# A minibinder on the helical face of an LXG domain

The surface covered by this binder was made mostly of helices from two distant stretches of the target chain, with nonpolar side chains in the middle and charged ones around the rim. The target was an LXG domain-containing protein from Limosilactobacillus. All structures and binding outcomes here came from computation, and none from measurement.

Target sequence: MEDYIDQHSQQTTQTGKTVTTNNGQTEYLENKEEFIRTFTSLGIKTEDLSKAEGNEWRNAIRNEGENFSASASVKKIEDNHRSEIIKVKELSDQLHQLDQKIQQNNYPSKADKETIHEAYLNLKHFATHATDLGGSFETYVQEHNDLDRKMGDSAEALKDL

Starting binder, 63 residues: MSYIGLPFEKLTEEEKETYRKAFKAYKAGDAKELARIAREKGPKIKSKRLKTILSLFLRYDKQ

Predicted structure:
Amino acid sequence: MEDYIDQHSQQTTQTGKTVTTNNGQTEYLENKEEFIRTFTSLGIKTEDLSKAEGNEWRNAIRNEGENFSASASVKKIEDNHRSEIIKVKELSDQLHQLDQKIQQNNYPSKADKETIHEAYLNLKHFATHATDLGGSFETYVQEHNDLDRKMGDSAEALKDL
Amino acid sequence: MSYIGLPFEKLTEEEKETYRKAFKAYKAGDAKELARIAREKGPKIKSKRLKTILSLFLRYDKQ
């Protein structure tokens, strides 16, 4: 007795194709390439923003001395970078949408989906770090370094997809 | 200049120069220059991170 489900999924559920349809595969490959391009662009912009903000924060501490106000300095820094913050948030939303489409696609392996999702989460955390300044300056610098290292790890995982 | 997880300070001076030229070409959308850099300098690169970053830059230039 043939396995009805196995035969049905192999021979009848698709327009002459196996589980991996041309639409599913083509859509995945297009979304993957756009994900990797968006990841690269967003990673660059996020790192630039975070480094500029960190330098300005350091300069505020150095220049203001006893008159330093962390909340006032952070607000000024964010105001100075409003357009970059908006762009980073827009690209982060775009990357999220691409990740969601990829996770819903059945063509890629579970491992490839996990690699892409982890890259999205790492970059989301870095984008949040760069667009919502808080904590102490020392913590901000440590978070930047940790998140940037994770970006490199994700870049290495993505390059072979 | 952004490094996206590249430990720039650990690169050789030649690798740093390769990255600077590649980053400039990437920002300009200059796919021909990126391809030239990858062809001419790629075999000399020892840094795994730098090789990775260049590979990603080449994908971006298809925009």
């Amino acid at each position: 007795m043939e396995d009805y489900i196995d035969q049905h999924s192999q021979q009848t559920t698709q327009t002459g194709k196996t589980v991996t349809t041309n639409n599913g595969q083509t859509e995945y490959l297009e979304n993957k390439e756009e994900f990797i391009r968006t990841f690269t662009s967003l990673g660059i912009k996020t790192e630039d923003l975070s480094k500029a903000e960190g330098n300005e924060w350091r300069n505020a501490i150095r220049n203001e001395g006893e008159n330093f106000s962390a909340s006032a300095s952070v607000k000024k820094i964010e105001d100075n970078h409003r357009s970059e913050i908006i762009k980073v948030k827009e690209l982060s939303d775009q990357l999220h949408q691409l990740d969601q489409k990829i996770q819903q696609n059945n063509y890629p392996s579970k491992a490839d989906k996990e690699t892409i999702h982890e890259a999205y989460l790492n970059l989301k955390h870095f984008a949040t770090h760069a667009t919502d300044l808080g904590g102490s300056f020392e913590t901000y610098v440590q978070e930047h370094n940790d998140l940037d290292r994770k970006m490199g790890d994700s870049a290495e995982a993505l390059k072979d997809l | 200049m952004s490094y996206i997880g590249l430990p720039f300070e650990k690169l050789t001076e030649e690798e740093k120069e390769t990255y600077r030229k590649a980053f400039k070409a990437y920002k300009a959308g200059d796919a021909k220059e990126l391809a030239r850099i990858a062809r001419e300098k790629g075999p000399k690169i020892k840094s795994k991170r730098l090789k990775t970053i260049l590979s990603l830059f080449l994908r971006y230039d298809k925009q």

The binder met this surface with its N-terminal loop, its first and third helices, and its tail. Each trial mutated the best binder so far, called the reference, and was compared with it.

## The N-terminal loop and third helix

The first trial was p.Gly5Asn, in the N-terminal loop, where the binder's glycine made a backbone hydrogen bond to target Asp148. The variant ranked worse. Asparagine kept that bond and leaned on target Asp148 and Arg149, but binder Ile4 lost touch with target Ile44. A side chain here may have unsettled the loop.

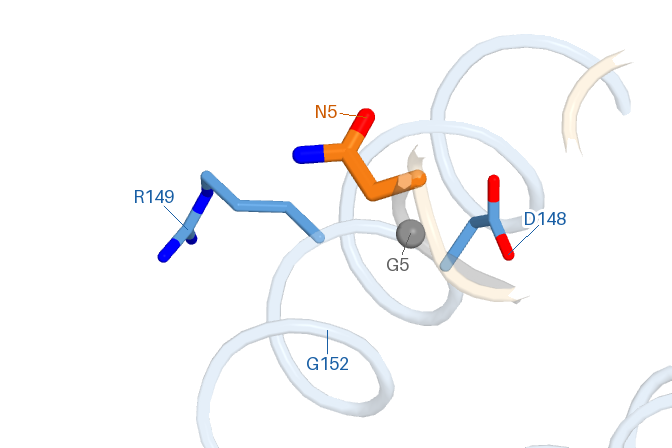
p.Gly5Asn near target Asp148 and Arg149, with the old residue gray, the new one orange and the target's residues blue. In every panel, a dashed line is a polar contact in that particular model; some don't hold up in repeat predictions, and the text doesn't count them.

Next came p.Arg49Asn, in the third helix. The arginine formed salt bridges with target Asp153 and Glu156 and hydrogen-bonded to the backbone of Gly152. The modelled interaction got much weaker, and the binder could no longer be placed reliably. Short, neutral asparagine probably could not serve this acidic patch.

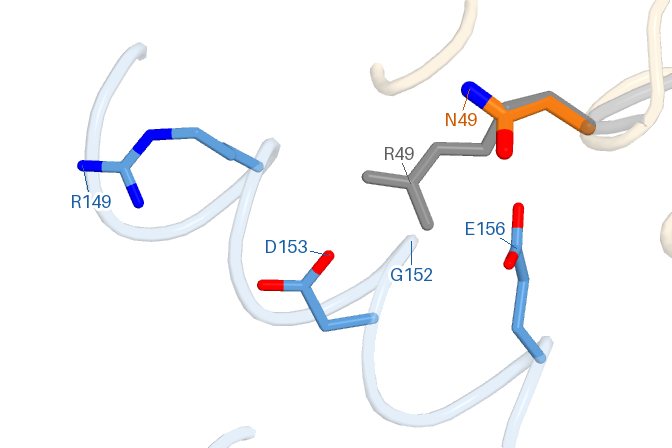
p.Arg49Asn, laid onto the earlier pose, near target Gly152, Asp153 and Glu156.

Further along that helix, p.Tyr60Leu replaced a ring resting against target Arg37. This gave a better predicted binder, which became the reference. Leucine made no lasting contact with the target, although binder Lys62 gained a backbone hydrogen bond to Arg37. The tail may have settled more comfortably beside a smaller residue.

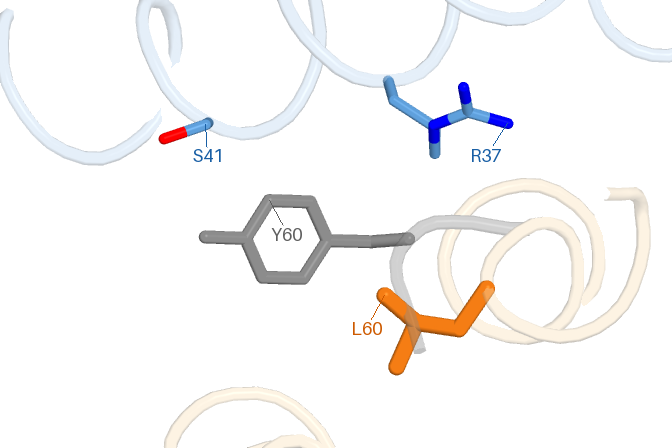
p.Tyr60Leu beside target Arg37 and Ser41.

## The charged rim

One trial combined p.Ile4Pro, p.Arg59Thr and p.Lys62Asn. Ile4 had touched target Ile44 and Met151, with a backbone hydrogen bond to Glu47. Arg59 had paired with target Glu33, lain against Ile36 and bonded to the Lys159 backbone, while Lys62 had contacted Glu33 and Arg37. Predicted affinity decreased sharply, and no dependable pose emerged. Proline lacks a backbone NH and threonine cannot form a salt bridge, but the blame could not be apportioned.

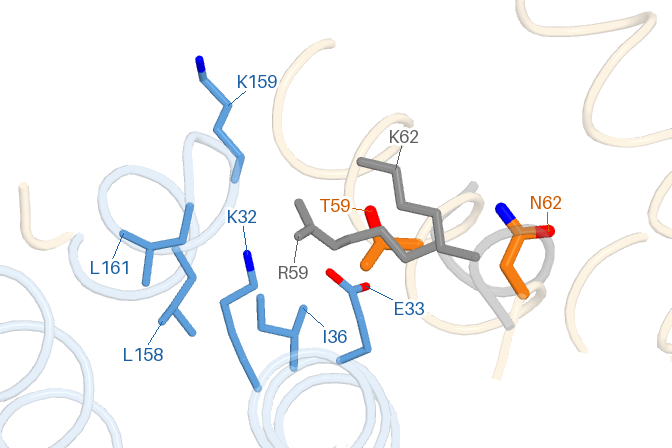
p.Arg59Thr and p.Lys62Asn, laid onto the earlier pose, near target Glu33, Ile36 and Lys159.

The mutation p.Arg59Lys changed only the arginine spanning target Glu33, Ile36 and the Lys159 backbone. It scored far below the reference. Lysine merely grazed the target, the salt bridge disappeared, and binder Phe57 left target Thr40. Positive charge was evidently not enough; arginine's longer reach and branched hydrogen-bonding tip probably mattered.

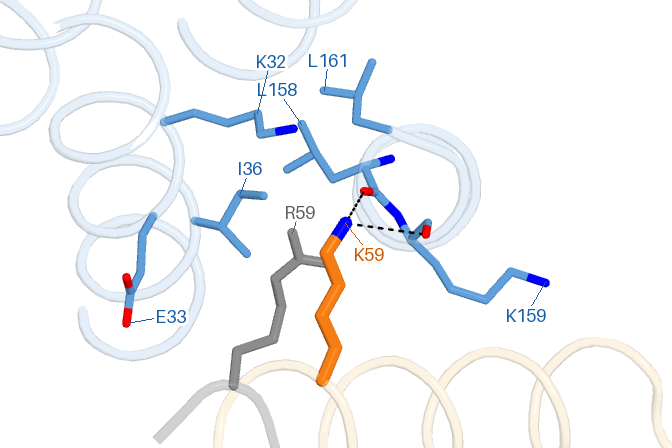
p.Arg59Lys among target Glu33, Ile36, Leu158 and Lys159.

With p.Arg49Ala, the change fell again on the residue engaging target Gly152, Asp153 and Glu156. The variant ranked far worse and had no convincing placement. Alanine suits helices well, so this result, together with the asparagine one, pointed to the loss of a long, positive side chain.

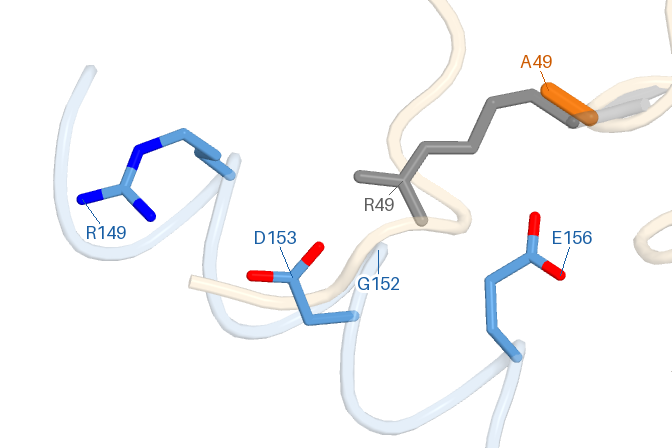
p.Arg49Ala, laid onto the earlier pose, opposite target Asp153 and Glu156.

## Around the target's Ile44 and Ile36

The first helix then received p.Tyr19Phe, p.Phe23Leu and p.Tyr26Phe together. Tyr19 had no regular target contact, Phe23 touched target Ile44, and Tyr26 touched Thr40 and Ile44. Predicted affinity increased, and all three mutations were carried forward.

Phe19 stayed clear of the target, Leu23 still met Ile44, and Phe26 added Ser41 to its contacts. The N-terminal loop also rearranged, with binder Ser2 now bonding to target Lys51 and Asp148. A snugger nonpolar fit around Ile44 was plausible, though no single mutation could be credited.

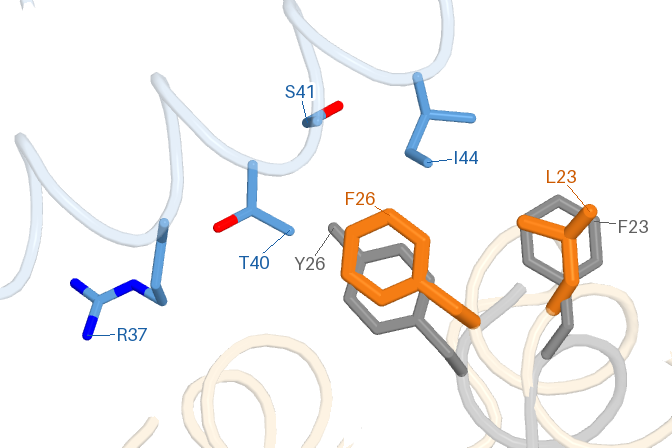
p.Tyr26Phe and p.Phe23Leu around target Thr40, Ser41 and Ile44.

In the third helix, p.Phe57Asn replaced another ring lying on target Thr40 and Ile44. The result was a much poorer predicted binder, with no trustworthy pose. A small polar amide presumably left the nonpolar patch poorly covered.

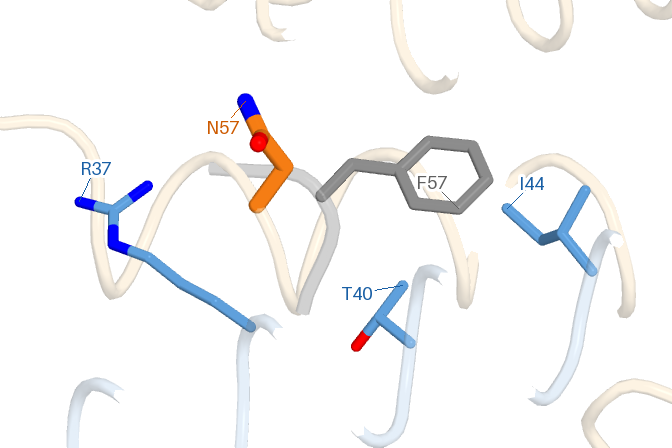
p.Phe57Asn, laid onto the earlier pose, facing target Thr40 and Ile44.

Then came p.Arg59Gln, at the arginine that held target Glu33, Ile36 and the Lys159 backbone. The modelled interaction got far weaker. Glutamine only brushed Ile36, and binder Leu56 lost its contact with target Lys159. Like lysine, it seemed unable to tie these separate parts of the target together.

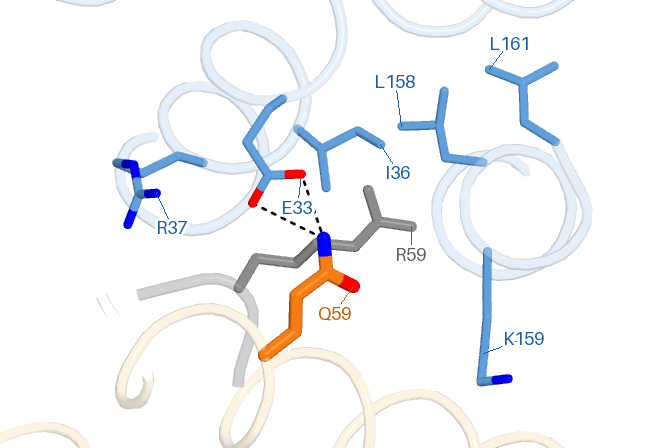
p.Arg59Gln between target Glu33, Ile36 and Lys159.

Back in the N-terminal loop, p.Tyr3Glu altered a tyrosine that lay across target Ile44, Glu47 and Asp48 and hydrogen-bonded to Asp48. It scored far below the reference, and its position on the target was unresolved. Losing the ring and bringing negative charge toward two acids could both have contributed.

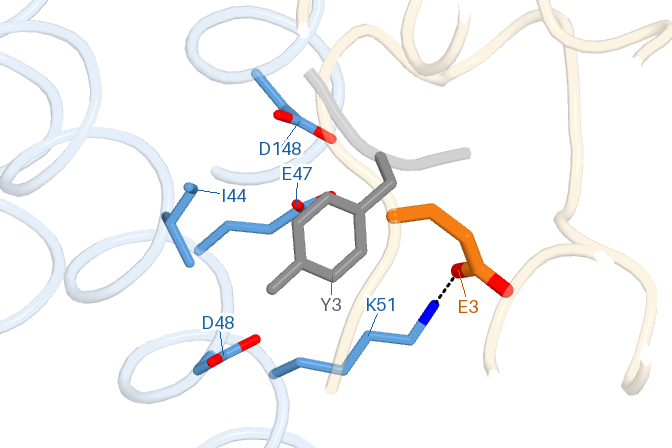
p.Tyr3Glu, laid onto the earlier pose, near target Ile44, Glu47 and Asp48.

The next trial combined p.Leu23Phe, p.Phe26Tyr and p.Leu60Tyr, restoring the starting residues at those positions. Leu23 had touched target Ile44, Phe26 had covered Thr40, Ser41 and Ile44, and Leu60 had skimmed Arg37. The variant ranked worse. Phe23 kept Ile44, Tyr26 gave up Ser41, and Tyr60 returned to Arg37. Since Phe19 remained, it was apparently insufficient to preserve the earlier gains by itself.

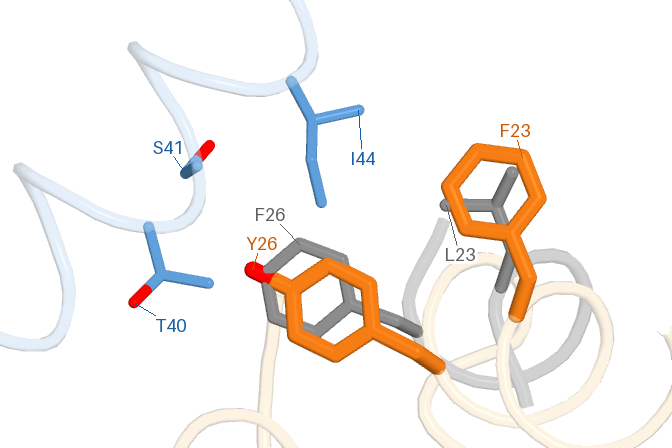
p.Phe26Tyr and p.Leu23Phe beside target Thr40, Ser41 and Ile44.

## The binder's two ends and neighbouring contacts

The mutation p.Ile4His changed a residue that contacted target Ile44 and Met151 and now made its backbone hydrogen bond to Asp148. Predicted affinity decreased greatly. Histidine found no stable contact, the binder shifted, and its Leu23 came away from Ile44. The polar ring was probably a poor match for these greasy neighbours.

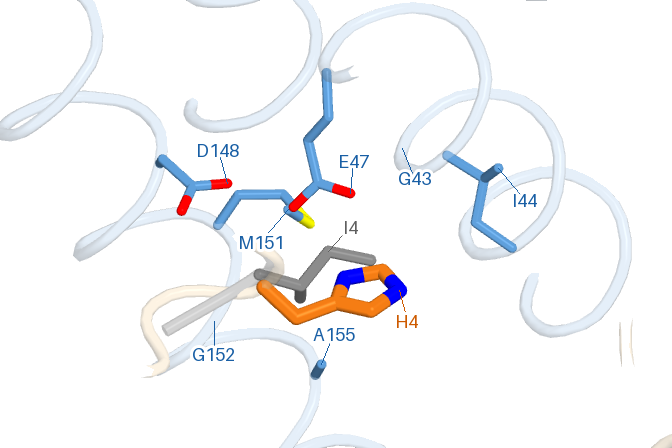
p.Ile4His near target Ile44, Asp148 and Met151.

Another trial brought together p.Phe26Asn, p.Phe57Tyr and p.Gln63Trp. Both phenylalanines had rested on target Thr40 and Ile44, Phe26 also on Ser41, while the terminal Gln63 scarcely reached Arg37. This was a far poorer predicted binder, without a reliable pose. Added polarity over the nonpolar patch was a likely cause, although the bulky tryptophan could not be excluded.

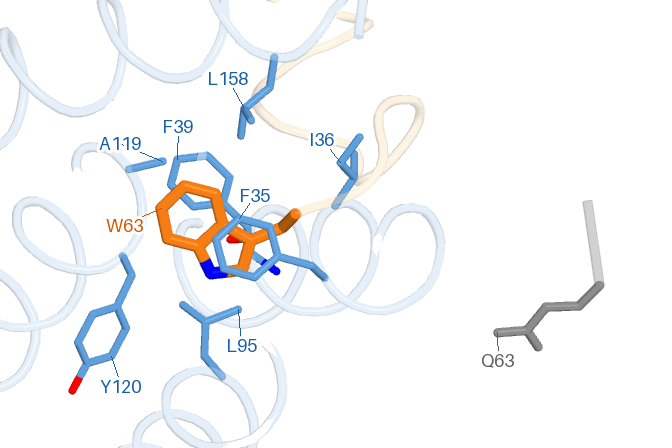
p.Gln63Trp, laid onto the earlier pose, with target Phe35, Ile36, Phe39 and Leu158.

With p.Ile4Phe, the isoleucine against target Ile44 and Met151 was replaced on its own again. The modelled interaction got stronger, and this variant became the reference. Phenylalanine kept those contacts and the backbone bond to Asp148, while reaching target Phe39, Thr40, Gly43 and Ala155. It appeared to fill a hollow between the helices, where Gly43 left room. Set beside histidine, this suggested that the ring had to be nonpolar.

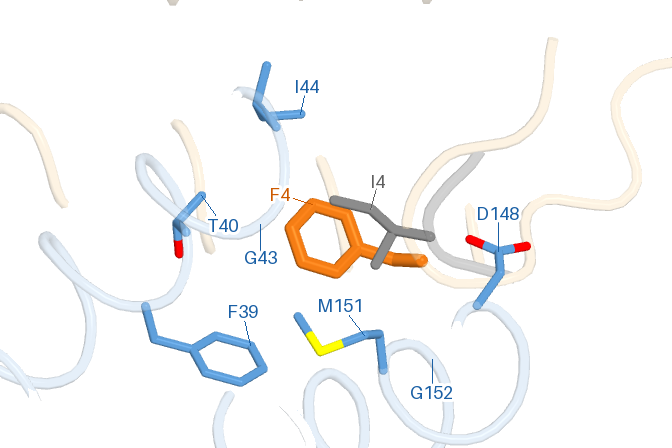
p.Ile4Phe among target Phe39, Thr40, Gly43, Ile44 and Met151.

The following trial, p.Phe4Glu, exchanged that ring, seated among target Phe39, Gly43, Ile44 and Met151, for an acid. It ranked far worse, and no credible pose was found. Burying a carboxylate in a nonpolar hollow close to Asp148 would be expected to cost a great deal.

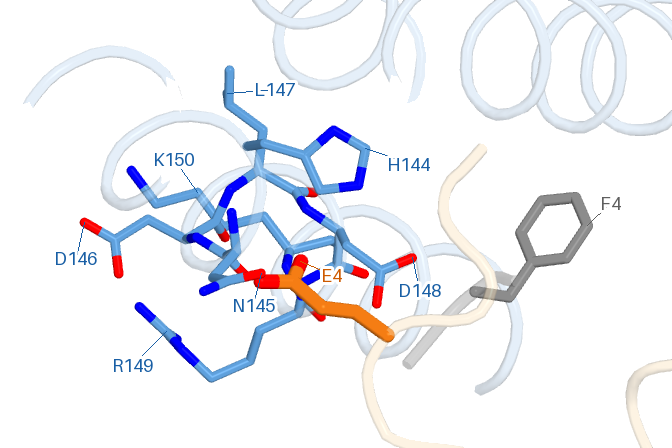
p.Phe4Glu, laid onto the earlier pose, near target Leu147, Asp148 and Arg149.

Then p.Lys27Arg, p.Thr52Leu and p.Arg59Glu were made together. Lys27 had formed a salt bridge with target Asp48. Thr52 had touched target Ala155, Glu156 and Lys159, hydrogen-bonding to Glu156, and Arg59 had linked Glu33 to the backbone of Lys159 and Leu161. The variant scored below the reference.

Arg27 kept the salt bridge, and Leu52 kept the packing but lost the hydrogen bond. Glu59 lay against target Ile36 and Arg37 without the arginine's polar links. Those losses probably contributed, but the contacts did not explain why the setback was milder than with lysine or glutamine at 59.

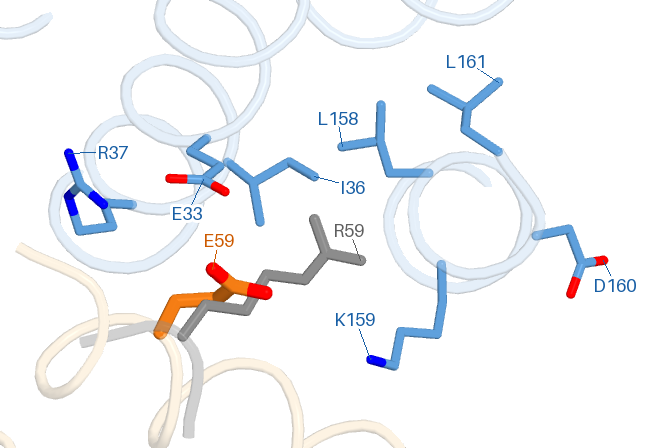
p.Arg59Glu near target Glu33, Ile36, Arg37 and Lys159.

## The interface as a whole

The best design overall carried p.Ile4Phe, p.Tyr19Phe, p.Phe23Leu, p.Tyr26Phe and p.Tyr60Leu. It ranked far better than the start, with a confidently predicted interface.

Final binder: MSYFGLPFEKLTEEEKETFRKALKAFKAGDAKELARIAREKGPKIKSKRLKTILSLFLRLDKQ

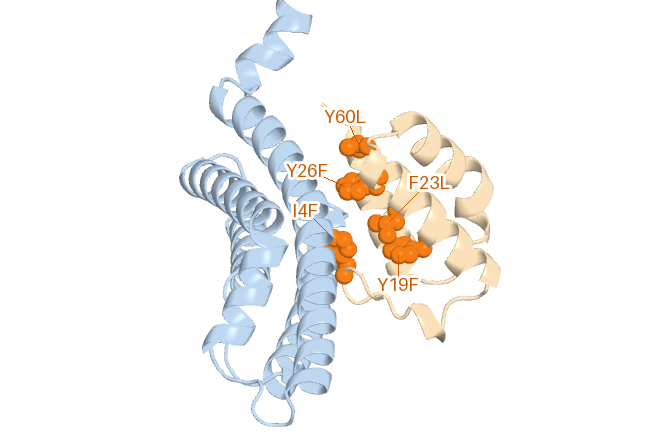
The final complex, with the target pale blue, the binder pale orange and side chains that differ from the start as orange spheres.

The predictions favored nonpolar cover for the middle of this surface. That meant phenylalanine at binder position 4, between target Phe39, Gly43 and Met151, and at 57, over Thr40 and Ile44. Leu23 and Phe26, supported only as part of a group, completed the cover of Ile44. Nearby, the predictions preferred tyrosine at 3, glycine at 5 and leucine at 60.

At the rim, they favored arginine at binder position 49, facing the target's acidic patch at Glu156, and at 59, linking Glu33 to the backbone at the target's C-terminal end. The changes to avoid, by these predictions, were polar or charged side chains in the nonpolar centre, an acid facing target Glu47 and Asp48, and shorter substitutes for either arginine, including lysine at 59.